# Antibody mutations at a charged and hydrophobic site on an FtsK gamma domain

The site posed a mixed chemical problem. An acidic helical stretch, comprising Glu60, Glu61, Glu63 and Glu64, was flanked by Arg57 and Arg65, so a binder side chain approaching the carboxylates risked meeting a positive charge as well. Nearby lay a hydrophobic surface formed by Phe26, Val30, Ile67, Leu87, Leu90 and Leu91.

The target was an FtsK gamma domain-containing protein from Candidatus Saccharibacteria, and the binder was an antibody Fv. All structures and binding effects are model predictions, and experiments might show otherwise.

Target sequence: MVAQPVQLDGKGGVVMDLSEGGDDKFKDAVRVVVERRKASTSMLQTRLGIGYQRAARIIEEMEERGIIGPQNGSKPRDVLISSPEELDELLAES

Starting Fv: VH: QVQLKQSDAELVKPGASVKISCKASGYTLNGYRMHWVKQKPEQGLDWIGYINIYDGDTKYNEKFKDKVTLTADKSSSTASMHLNSLTSEDSAVYFCKRLGVFGDYWGQGTTLTVSS VL: DILMTQSHKFMSTSVGDRVSITCKASQDYTYLLAWYQQKPGRSPKVLIYSASNRGTGVPDRFTGSGSGTDFTLTISNVQSEDLTDYFCQQRQNYRLTFGVGTKLELK

Modelled complex:
Amino acid sequence: MVAQPVQLDGKGGVVMDLSEGGDDKFKDAVRVVVERRKASTSMLQTRLGIGYQRAARIIEEMEERGIIGPQNGSKPRDVLISSPEELDELLAES
Amino acid sequence: QVQLKQSDAELVKPGASVKISCKASGYTLNGYRMHWVKQKPEQGLDWIGYINIYDGDTKYNEKFKDKVTLTADKSSSTASMHLNSLTSEDSAVYFCKRLGVFGDYWGQGTTLTVSS
Amino acid sequence: DILMTQSHKFMSTSVGDRVSITCKASQDYTYLLAWYQQKPGRSPKVLIYSASNRGTGVPDRFTGSGSGTDFTLTISNVQSEDLTDYFCQQRQNYRLTFGVGTKLELK
Repeated sequence: MVAQPVQLDGKGGVVMDLSEGGDDKFKDAVRVVVERRKASTSMLQTRLGIGYQRAARIIEEMEERGIIGPQNGSKPRDVLISSPEELDELLAES
Repeated sequence: QVQLKQSDAELVKPGASVKISCKASGYTLNGYRMHWVKQKPEQGLDWIGYINIYDGDTKYNEKFKDKVTLTADKSSSTASMHLNSLTSEDSAVYFCKRLGVFGDYWGQGTTLTVSS
Repeated sequence: DILMTQSHKFMSTSVGDRVSITCKASQDYTYLLAWYQQKPGRSPKVLIYSASNRGTGVPDRFTGSGSGTDFTLTISNVQSEDLTDYFCQQRQNYRLTFGVGTKLELK
């Protein structure tokens, strides 16, 4: 098993080598969010050991897919999957 | 299992209006936005716009803003697209589409034929 | 709006070959890119989302790659059922734009 190197572009972003796949932490991140009823970049950074920009991109994808609600001022984002059981059903059907 | 079911094909005369509907069934909470896409025969896909099915927020591609009105009825899980002042250029297949948690869902398409 | 350019409307191949379909964005860095397959009379089916993530049930022979402005869908070991149309799509700021499509046909 060979981990793909993380590459930085000259614009200060993190550029992943996508030839072998996308973000393999997405499903794990969704489970963390549903179990914790919380969606924040700092939590994903801590729990998954990932950088800020990677966590931010995962949060954006979750919002677009209806896993979490939009940014709500200073209030927490809604978590729109009701339970880990509902998440398990969605994963089994996919 | 999530399905997006669109209304039946329409044959209409120039100048008329038509409403095309898209109903989500088997749905648990997925993406907020129902997108609409136009596909003319042997041509590419044109994005029309979206409606947020929970709060009614809409965004339109500028080329369609005077042609199309998007609405949604949360209680029936149905989004609708109203096209006005039809011409032969409006003849196309129209799709609704929506992101799911781990997937991407498209309606089966509704064929609109505008013929004199 | 971000224009998506697919440079080839038609590509010829043989069953068993490896083919790459390219898509170029008019602006730098659009990572919210999907690849769709569409068979005649059918709705599009997602193959790749977010540039490189394979959709559920999509065979391993379909891979997505690229970043910045240049994106590639690669089909290894082409099967006869793969001889159909392919589109790229971006969705930055919830606005969608599509490539014009590439028809993959038998050589």

Binder residues are labelled HC (heavy chain) or LC (light chain), and unlabelled residues belong to the target. Numbering is sequential along each chain. Each mutant was made from, and compared with, the running best, initially the starting Fv.

## LC R91H

LC R91H, in CDR-L3, left predicted affinity about the same and was not retained. The arginine had formed salt bridges with Glu61 and Glu64 while lying close to the like charge of Arg65. Histidine kept only the packing on Glu64. Relief of repulsion, or new CDR-H1 contacts in the shifted pose, may have offset the lost bridges.

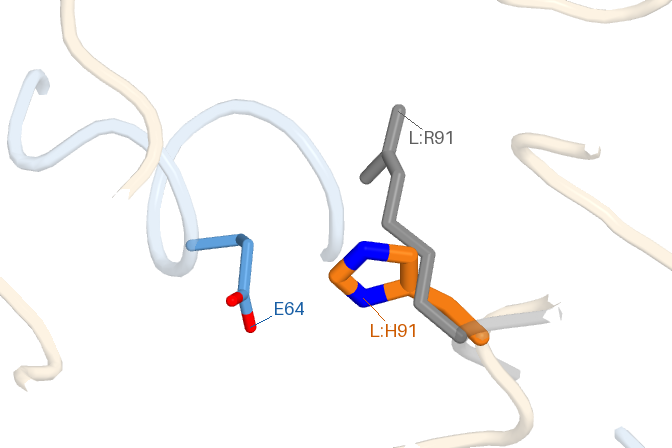
LC R91H near Glu64, with the old binder laid onto the new pose, the old side chain gray, the new one orange and target residues blue. Here and below, any dashes link polar atoms that lie close in one sampled model; the text goes by what most predictions agree on, which may be fewer bonds.

## HC F102S, LC Y31Q and LC S50K

HC F102S, LC Y31Q and LC S50K together gave a large predicted loss. HC Phe102 in CDR-H3 had packed against Phe26, Lys27, Leu87 and Leu91, LC Tyr31 in CDR-L1 had rested on Arg57, and LC Ser50 in CDR-L2 had grazed Glu61. The mutant could not be placed reliably. Removing the aromatic rings plausibly cost packing, but the individual effects were not separable.

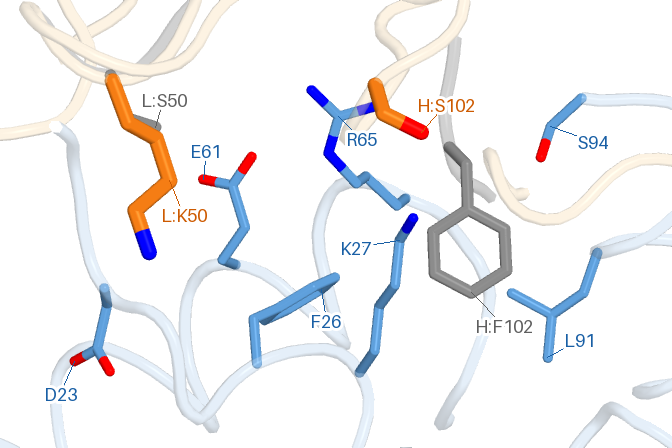
HC F102S and LC S50K laid onto the earlier pose, with Phe26, Lys27, Glu61, Arg65 and Leu91.

## LC S50R

LC S50R was predicted to bind more weakly. Where serine had only brushed Glu61, arginine packed on Phe26 and came close to Arg65. The pose shifted, and framework residue LC Tyr49 lost its contact with Arg65. Repulsion between the arginines probably outweighed the added packing.

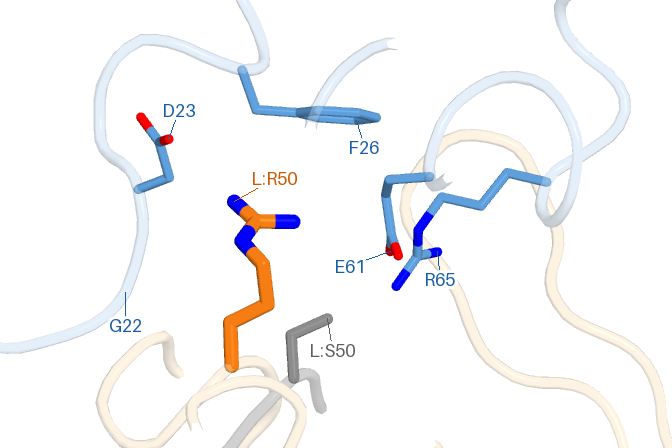
LC S50R with Asp23, Phe26, Glu61 and Arg65.

## HC V101A

HC V101A, in CDR-H3, was expected to enhance affinity and became the running best. Valine had touched Ile67 and Leu90, whereas alanine touched only Ile67. In the adjusted pose, HC Phe102 took over the packing on Leu90, although LC Tyr49 drew away from Arg65. The smaller side chain apparently gave the neighboring ring room to settle against the hydrophobic surface.

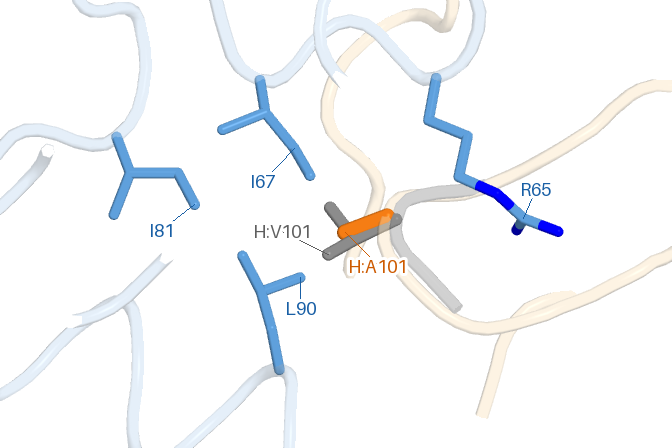
HC V101A with Arg65, Ile67, Ile81 and Leu90.

## HC L99Q, G100W and G103Y

The CDR-H3 combination HC L99Q, G100W and G103Y underperformed in silico. HC Gln99 kept the leucine's contact with Arg65 but not with Glu64. HC Trp100 packed on Leu90, giving up the glycine's backbone hydrogen bond to Arg65, while HC Tyr103 preserved its own and added one to the Leu90 backbone. HC Ala101 gained hydrogen bonds to Arg65 but left Ile67, suggesting that the added bulk had displaced the loop.

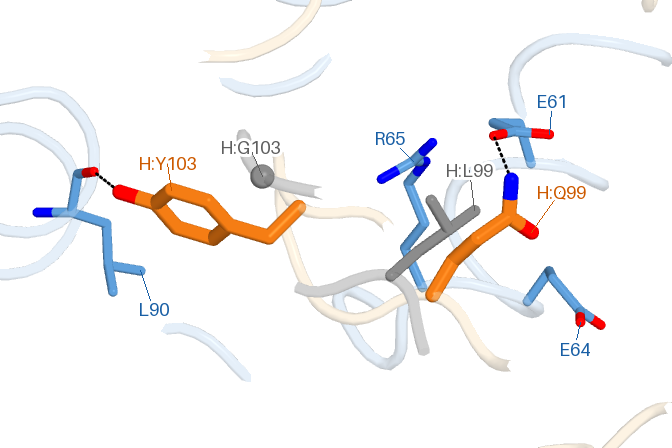
HC L99Q and G103Y with Glu61, Glu64, Arg65 and Leu90.

## HC Y27F

HC Y27F, in CDR-H1, had no clear effect on predicted binding and was set aside. In the running best, the tyrosine hydrogen-bonded to Glu86 and packed on Glu86, Glu89 and Leu90. Phenylalanine, which lacks the hydroxyl, made no lasting contact. HC Thr28 moved onto Glu86 and Leu90, perhaps compensating.

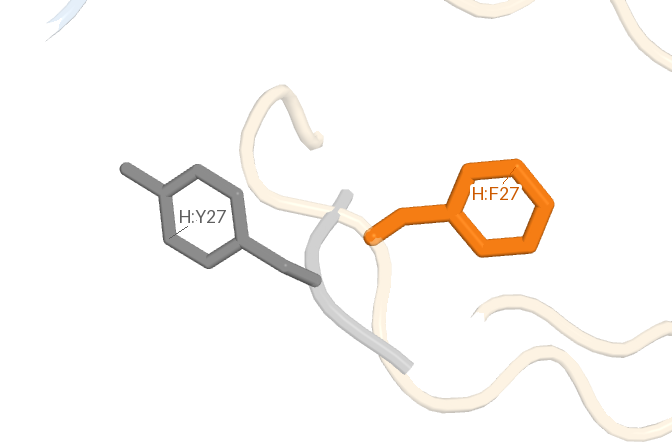
HC Y27F, with the old binder laid onto the new pose and no target residue close enough to draw.

## HC A101L

HC A101L was expected to reduce affinity sharply. Leucine reached beyond Ile67 to Leu90 and Leu91, and its backbone hydrogen-bonded to Arg65. However, HC Phe102 lost Leu87 and Leu90. Alanine, valine and leucine thus ranked in reverse order of size, consistent with a larger side chain competing with the ring for the same surface.

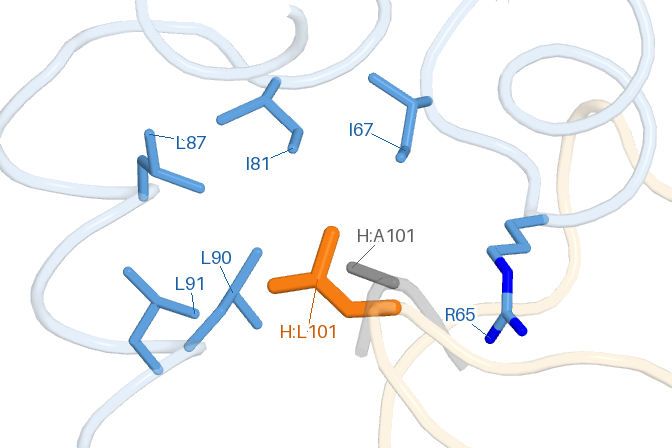
HC A101L with Arg65, Ile67, Leu87, Leu90 and Leu91.

## HC F102W

HC F102W produced a large predicted loss. The phenylalanine had been nestled among Phe26, Lys27, Val30, Leu87, Leu90, Leu91 and Ser94, and no dependable binding pose emerged with tryptophan. The indole was probably too large for a space that closely matched a phenyl ring.

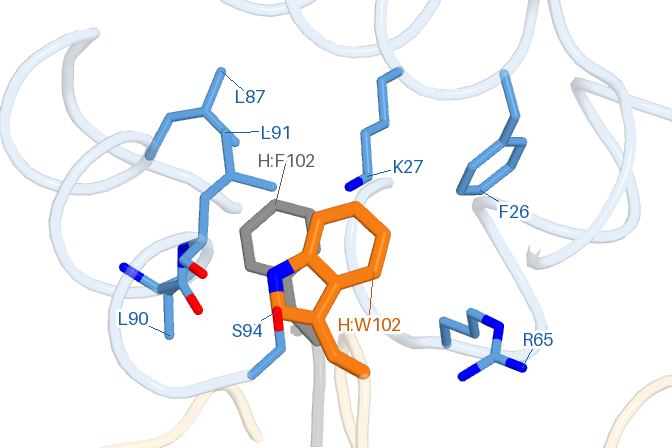
HC F102W with Phe26, Lys27, Leu87, Leu90 and Leu91.

## LC L32K

LC L32K, in CDR-L1, outperformed the running best in silico and replaced it. Leucine had made only marginal contact with Glu61, whereas lysine formed salt bridges with Glu60 and Glu64. The gain likely came from placing a flexible cation among the carboxylates without crowding Arg65. It came despite a shift that took HC Leu29 off Ile81 and Leu90.

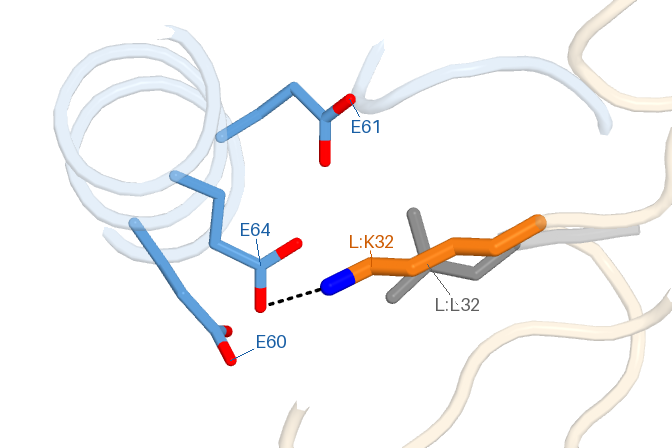
LC L32K with Glu60, Glu61 and Glu64.

## HC R33S, HC G100M and LC S50T

HC R33S, HC G100M and LC S50T were jointly predicted to bind far more weakly. In CDR-H1, the salt bridge from HC Arg33 to Glu63 gave way to a serine hydrogen bond with the Glu64 backbone. HC Met100 retained the backbone bond to Arg65, and LC Thr50 touched Gly22 where serine had lacked a stable partner. The lost charge pair was a plausible cause, though it was not tested alone.

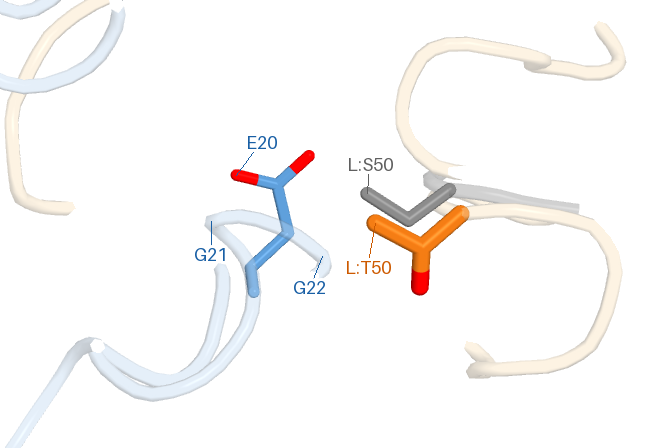
LC S50T near Glu20, Gly21 and Gly22, with the old binder laid onto the new pose.

## HC Y32L, HC A101V and LC R91H

Combining HC Y32L, HC A101V and LC R91H was expected to hurt substantially. HC Tyr32 in CDR-H1 had covered Gly66, Gly69, Pro70 and Leu80, but leucine merely skimmed Glu63. LC His91 made hydrogen bonds to Glu61 and Glu64 in place of salt bridges. HC Val101 reclaimed Leu90 while HC Phe102 lost it, echoing the earlier valine and alanine comparison, although the other mutations may also have contributed.

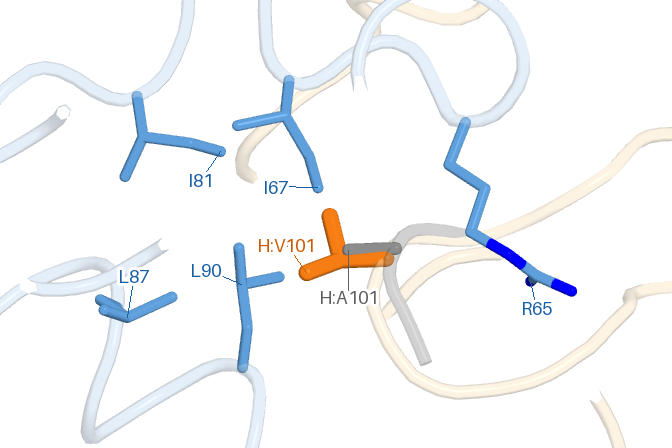
HC A101V with Arg65, Ile67, Leu87 and Leu90.

## HC L29S

HC L29S, in CDR-H1, was neutral in silico, and the running best stood. By this stage the leucine had no persistent target contact, and serine made none either, so there was presumably little to lose. A shift in pose brought HC Tyr54 against Asp78 and Leu80 without evident benefit.

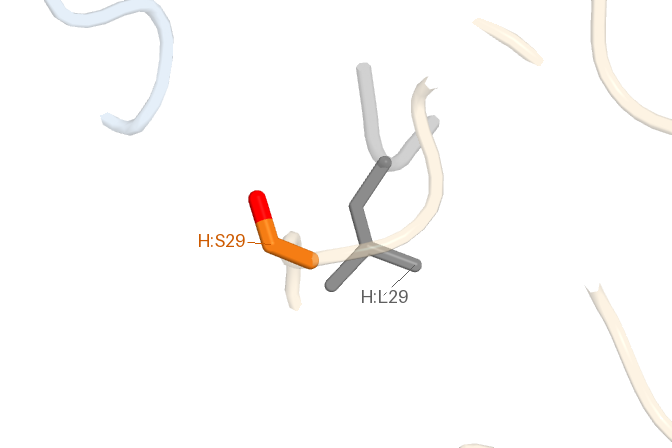
HC L29S, with no target residue close enough to draw.

## HC L99M, HC G103W and LC Y49R

HC L99M, HC G103W and LC Y49R amounted to a predicted loss. HC Met99 stayed on Arg65 but left Glu64, and HC Trp103 traded the backbone hydrogen bond with Arg65 for packing on Glu93 and Ser94. LC Arg49 put a positive charge near Arg65, which the tyrosine had only grazed, and LC Thr56 lost Ser94. Poorer complementarity around Arg65 may explain the result.

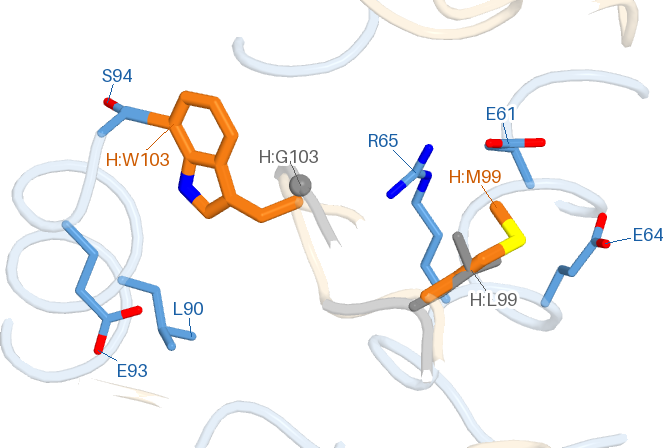
HC G103W and L99M with Glu64, Arg65, Glu93 and Ser94.

## HC F102Y

HC F102Y was expected to reduce affinity greatly. Although tyrosine adds only a hydroxyl to the ring that had packed between Phe26 and the leucines, the mutant had no credible pose. The space probably could not accommodate the extra length or satisfy a buried polar group. Together with the tryptophan result, this pointed to a narrow requirement for phenylalanine.

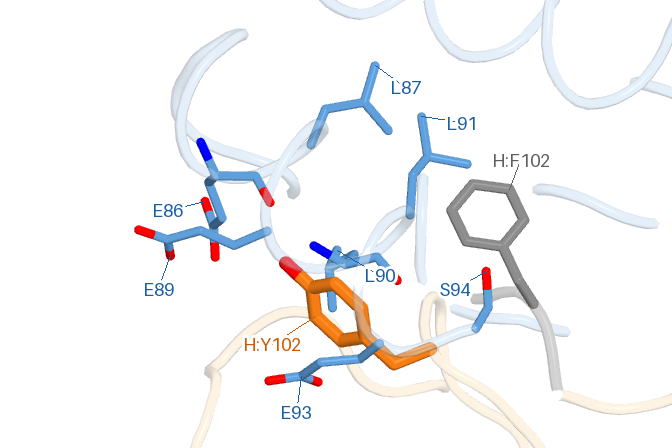
HC F102Y laid onto the earlier pose, with Leu87, Leu90, Leu91 and Ser94.

## HC T28I, HC G103Y and LC Y94F

The mutant carrying HC T28I, HC G103Y and LC Y94F underperformed in silico. HC Ile28 lost the threonine's packing on Leu90. HC Tyr103 gave up the backbone hydrogen bond to Arg65 and only brushed that residue and Glu93. In CDR-L3, LC Phe94 stayed on Glu64 but lacked the hydroxyl that had bonded to Glu63. Added hydrophobicity apparently did not repay these losses.

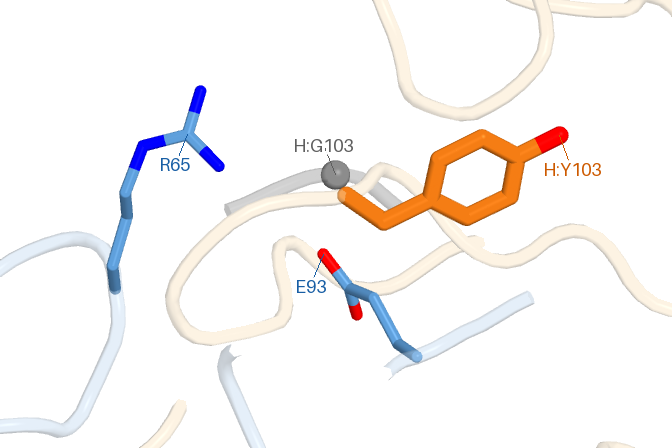
HC G103Y with Arg65 and Glu93.

## HC L29S, HC Y32R and LC S50T

HC L29S, HC Y32R and LC S50T together were predicted to bind more tightly, and this mutant became the running best. HC Ser29 now hydrogen-bonded to the Gly66 backbone and LC Thr50 packed on Glu61, both from previously unengaged positions. HC Arg32 kept only Pro70 from the tyrosine's broader footprint, and LC Tyr94 lost its bond to Glu63. Since HC L29S alone had been neutral and LC S50T had appeared in a losing combination, the gain could not be assigned to any one mutation.

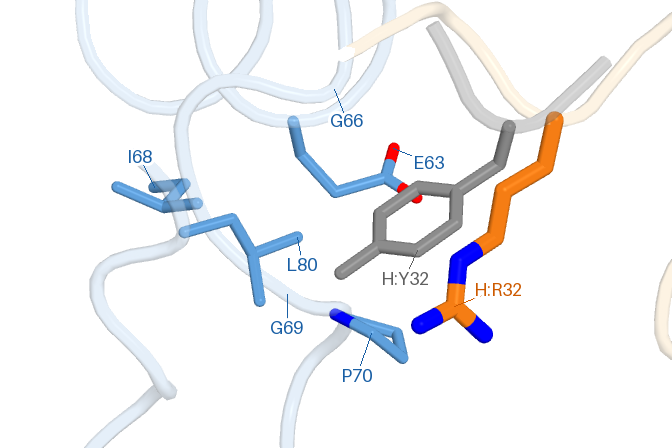
HC Y32R with Glu63, Gly66, Gly69, Pro70 and Leu80.

## HC D55N

HC D55N, in CDR-H2, left expected affinity essentially unchanged and was not adopted. Neither aspartate nor asparagine engaged the target consistently, so the charge here probably mattered little.

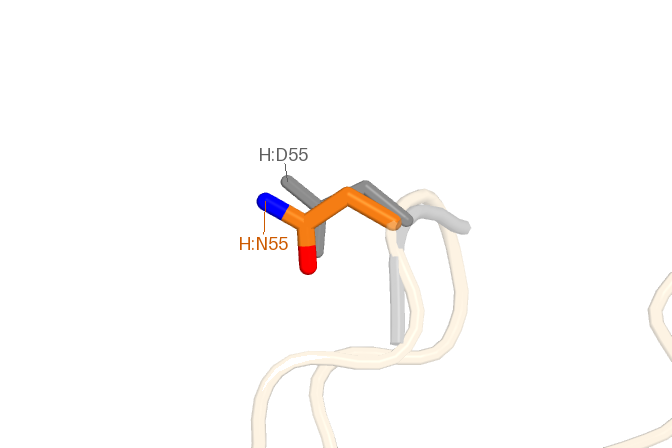
HC D55N, with no target residue close enough to draw.

## LC Y94R

LC Y94R performed about as well as the running best in silico and was not kept. Arginine exchanged the tyrosine's packing on Glu64 for a salt bridge with Glu63. That carboxylate had already been paired with HC Arg33, which may have limited the value of another cation.

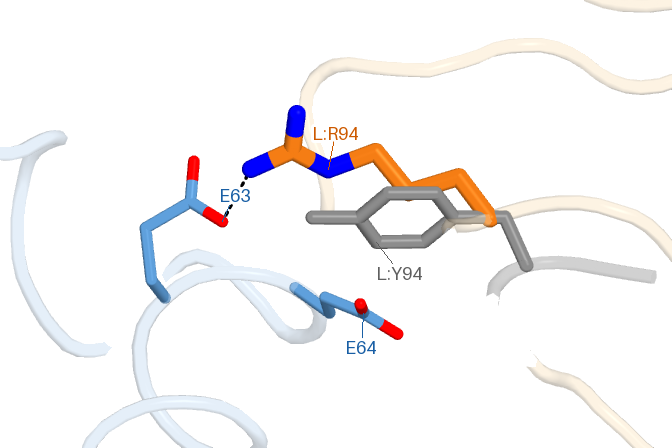
LC Y94R with Glu63 and Glu64.

## Final design

The best design overall carried HC L29S, Y32R and V101A with LC L32K and S50T. It was predicted to bind far more tightly than the starting Fv, with a confidently modelled interface.

Final Fv: VH: QVQLKQSDAELVKPGASVKISCKASGYTSNGRRMHWVKQKPEQGLDWIGYINIYDGDTKYNEKFKDKVTLTADKSSSTASMHLNSLTSEDSAVYFCKRLGAFGDYWGQGTTLTVSS VL: DILMTQSHKFMSTSVGDRVSITCKASQDYTYKLAWYQQKPGRSPKVLIYTASNRGTGVPDRFTGSGSGTDFTLTISNVQSEDLTDYFCQQRQNYRLTFGVGTKLELK

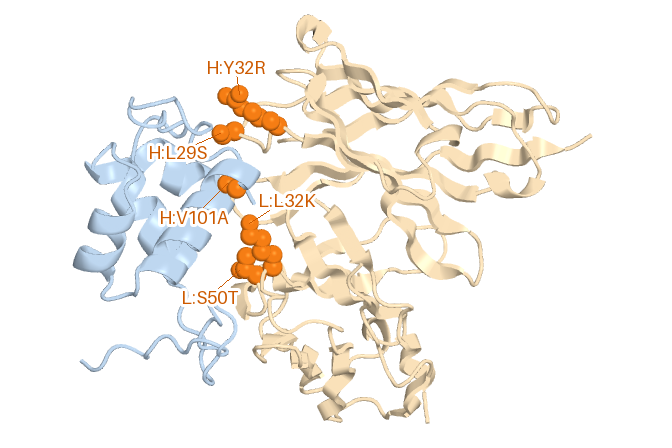
The final complex, with the target pale blue, the binder pale orange and side chains that differ from the start as orange spheres.

## What the predictions favored

On the hydrophobic surface, the predictions favored phenylalanine at HC 102, against Phe26, Val30, Leu87, Leu90 and Leu91, with a small alanine beside it at HC 101 touching Ile67. Larger aliphatic residues at HC 101, and tyrosine or tryptophan at HC 102, were disfavored.

The acidic stretch was best met by cations, with LC Lys32 pairing with Glu60 and Glu64, HC Arg33 with Glu63, and LC Arg91 with Glu61 and Glu64. Not every salt bridge paid, since histidine alone was tolerated at LC 91 and arginine at LC 94 added nothing clear.

Arg65 was held by backbone hydrogen bonds from HC Gly31, Gly100 and Gly103, and by packing from HC Leu99 and LC Tyr49. Every mutant that enlarged HC Gly100 or Gly103 fared worse, though always alongside other mutations. HC Ser29, HC Arg32 and LC Thr50 were supported only as a set. Overall, the predictions favored keeping the CDR-H3 glycines, directing positive charge at the glutamates, and avoiding new cations beside Arg65, at LC 50 and possibly LC 49.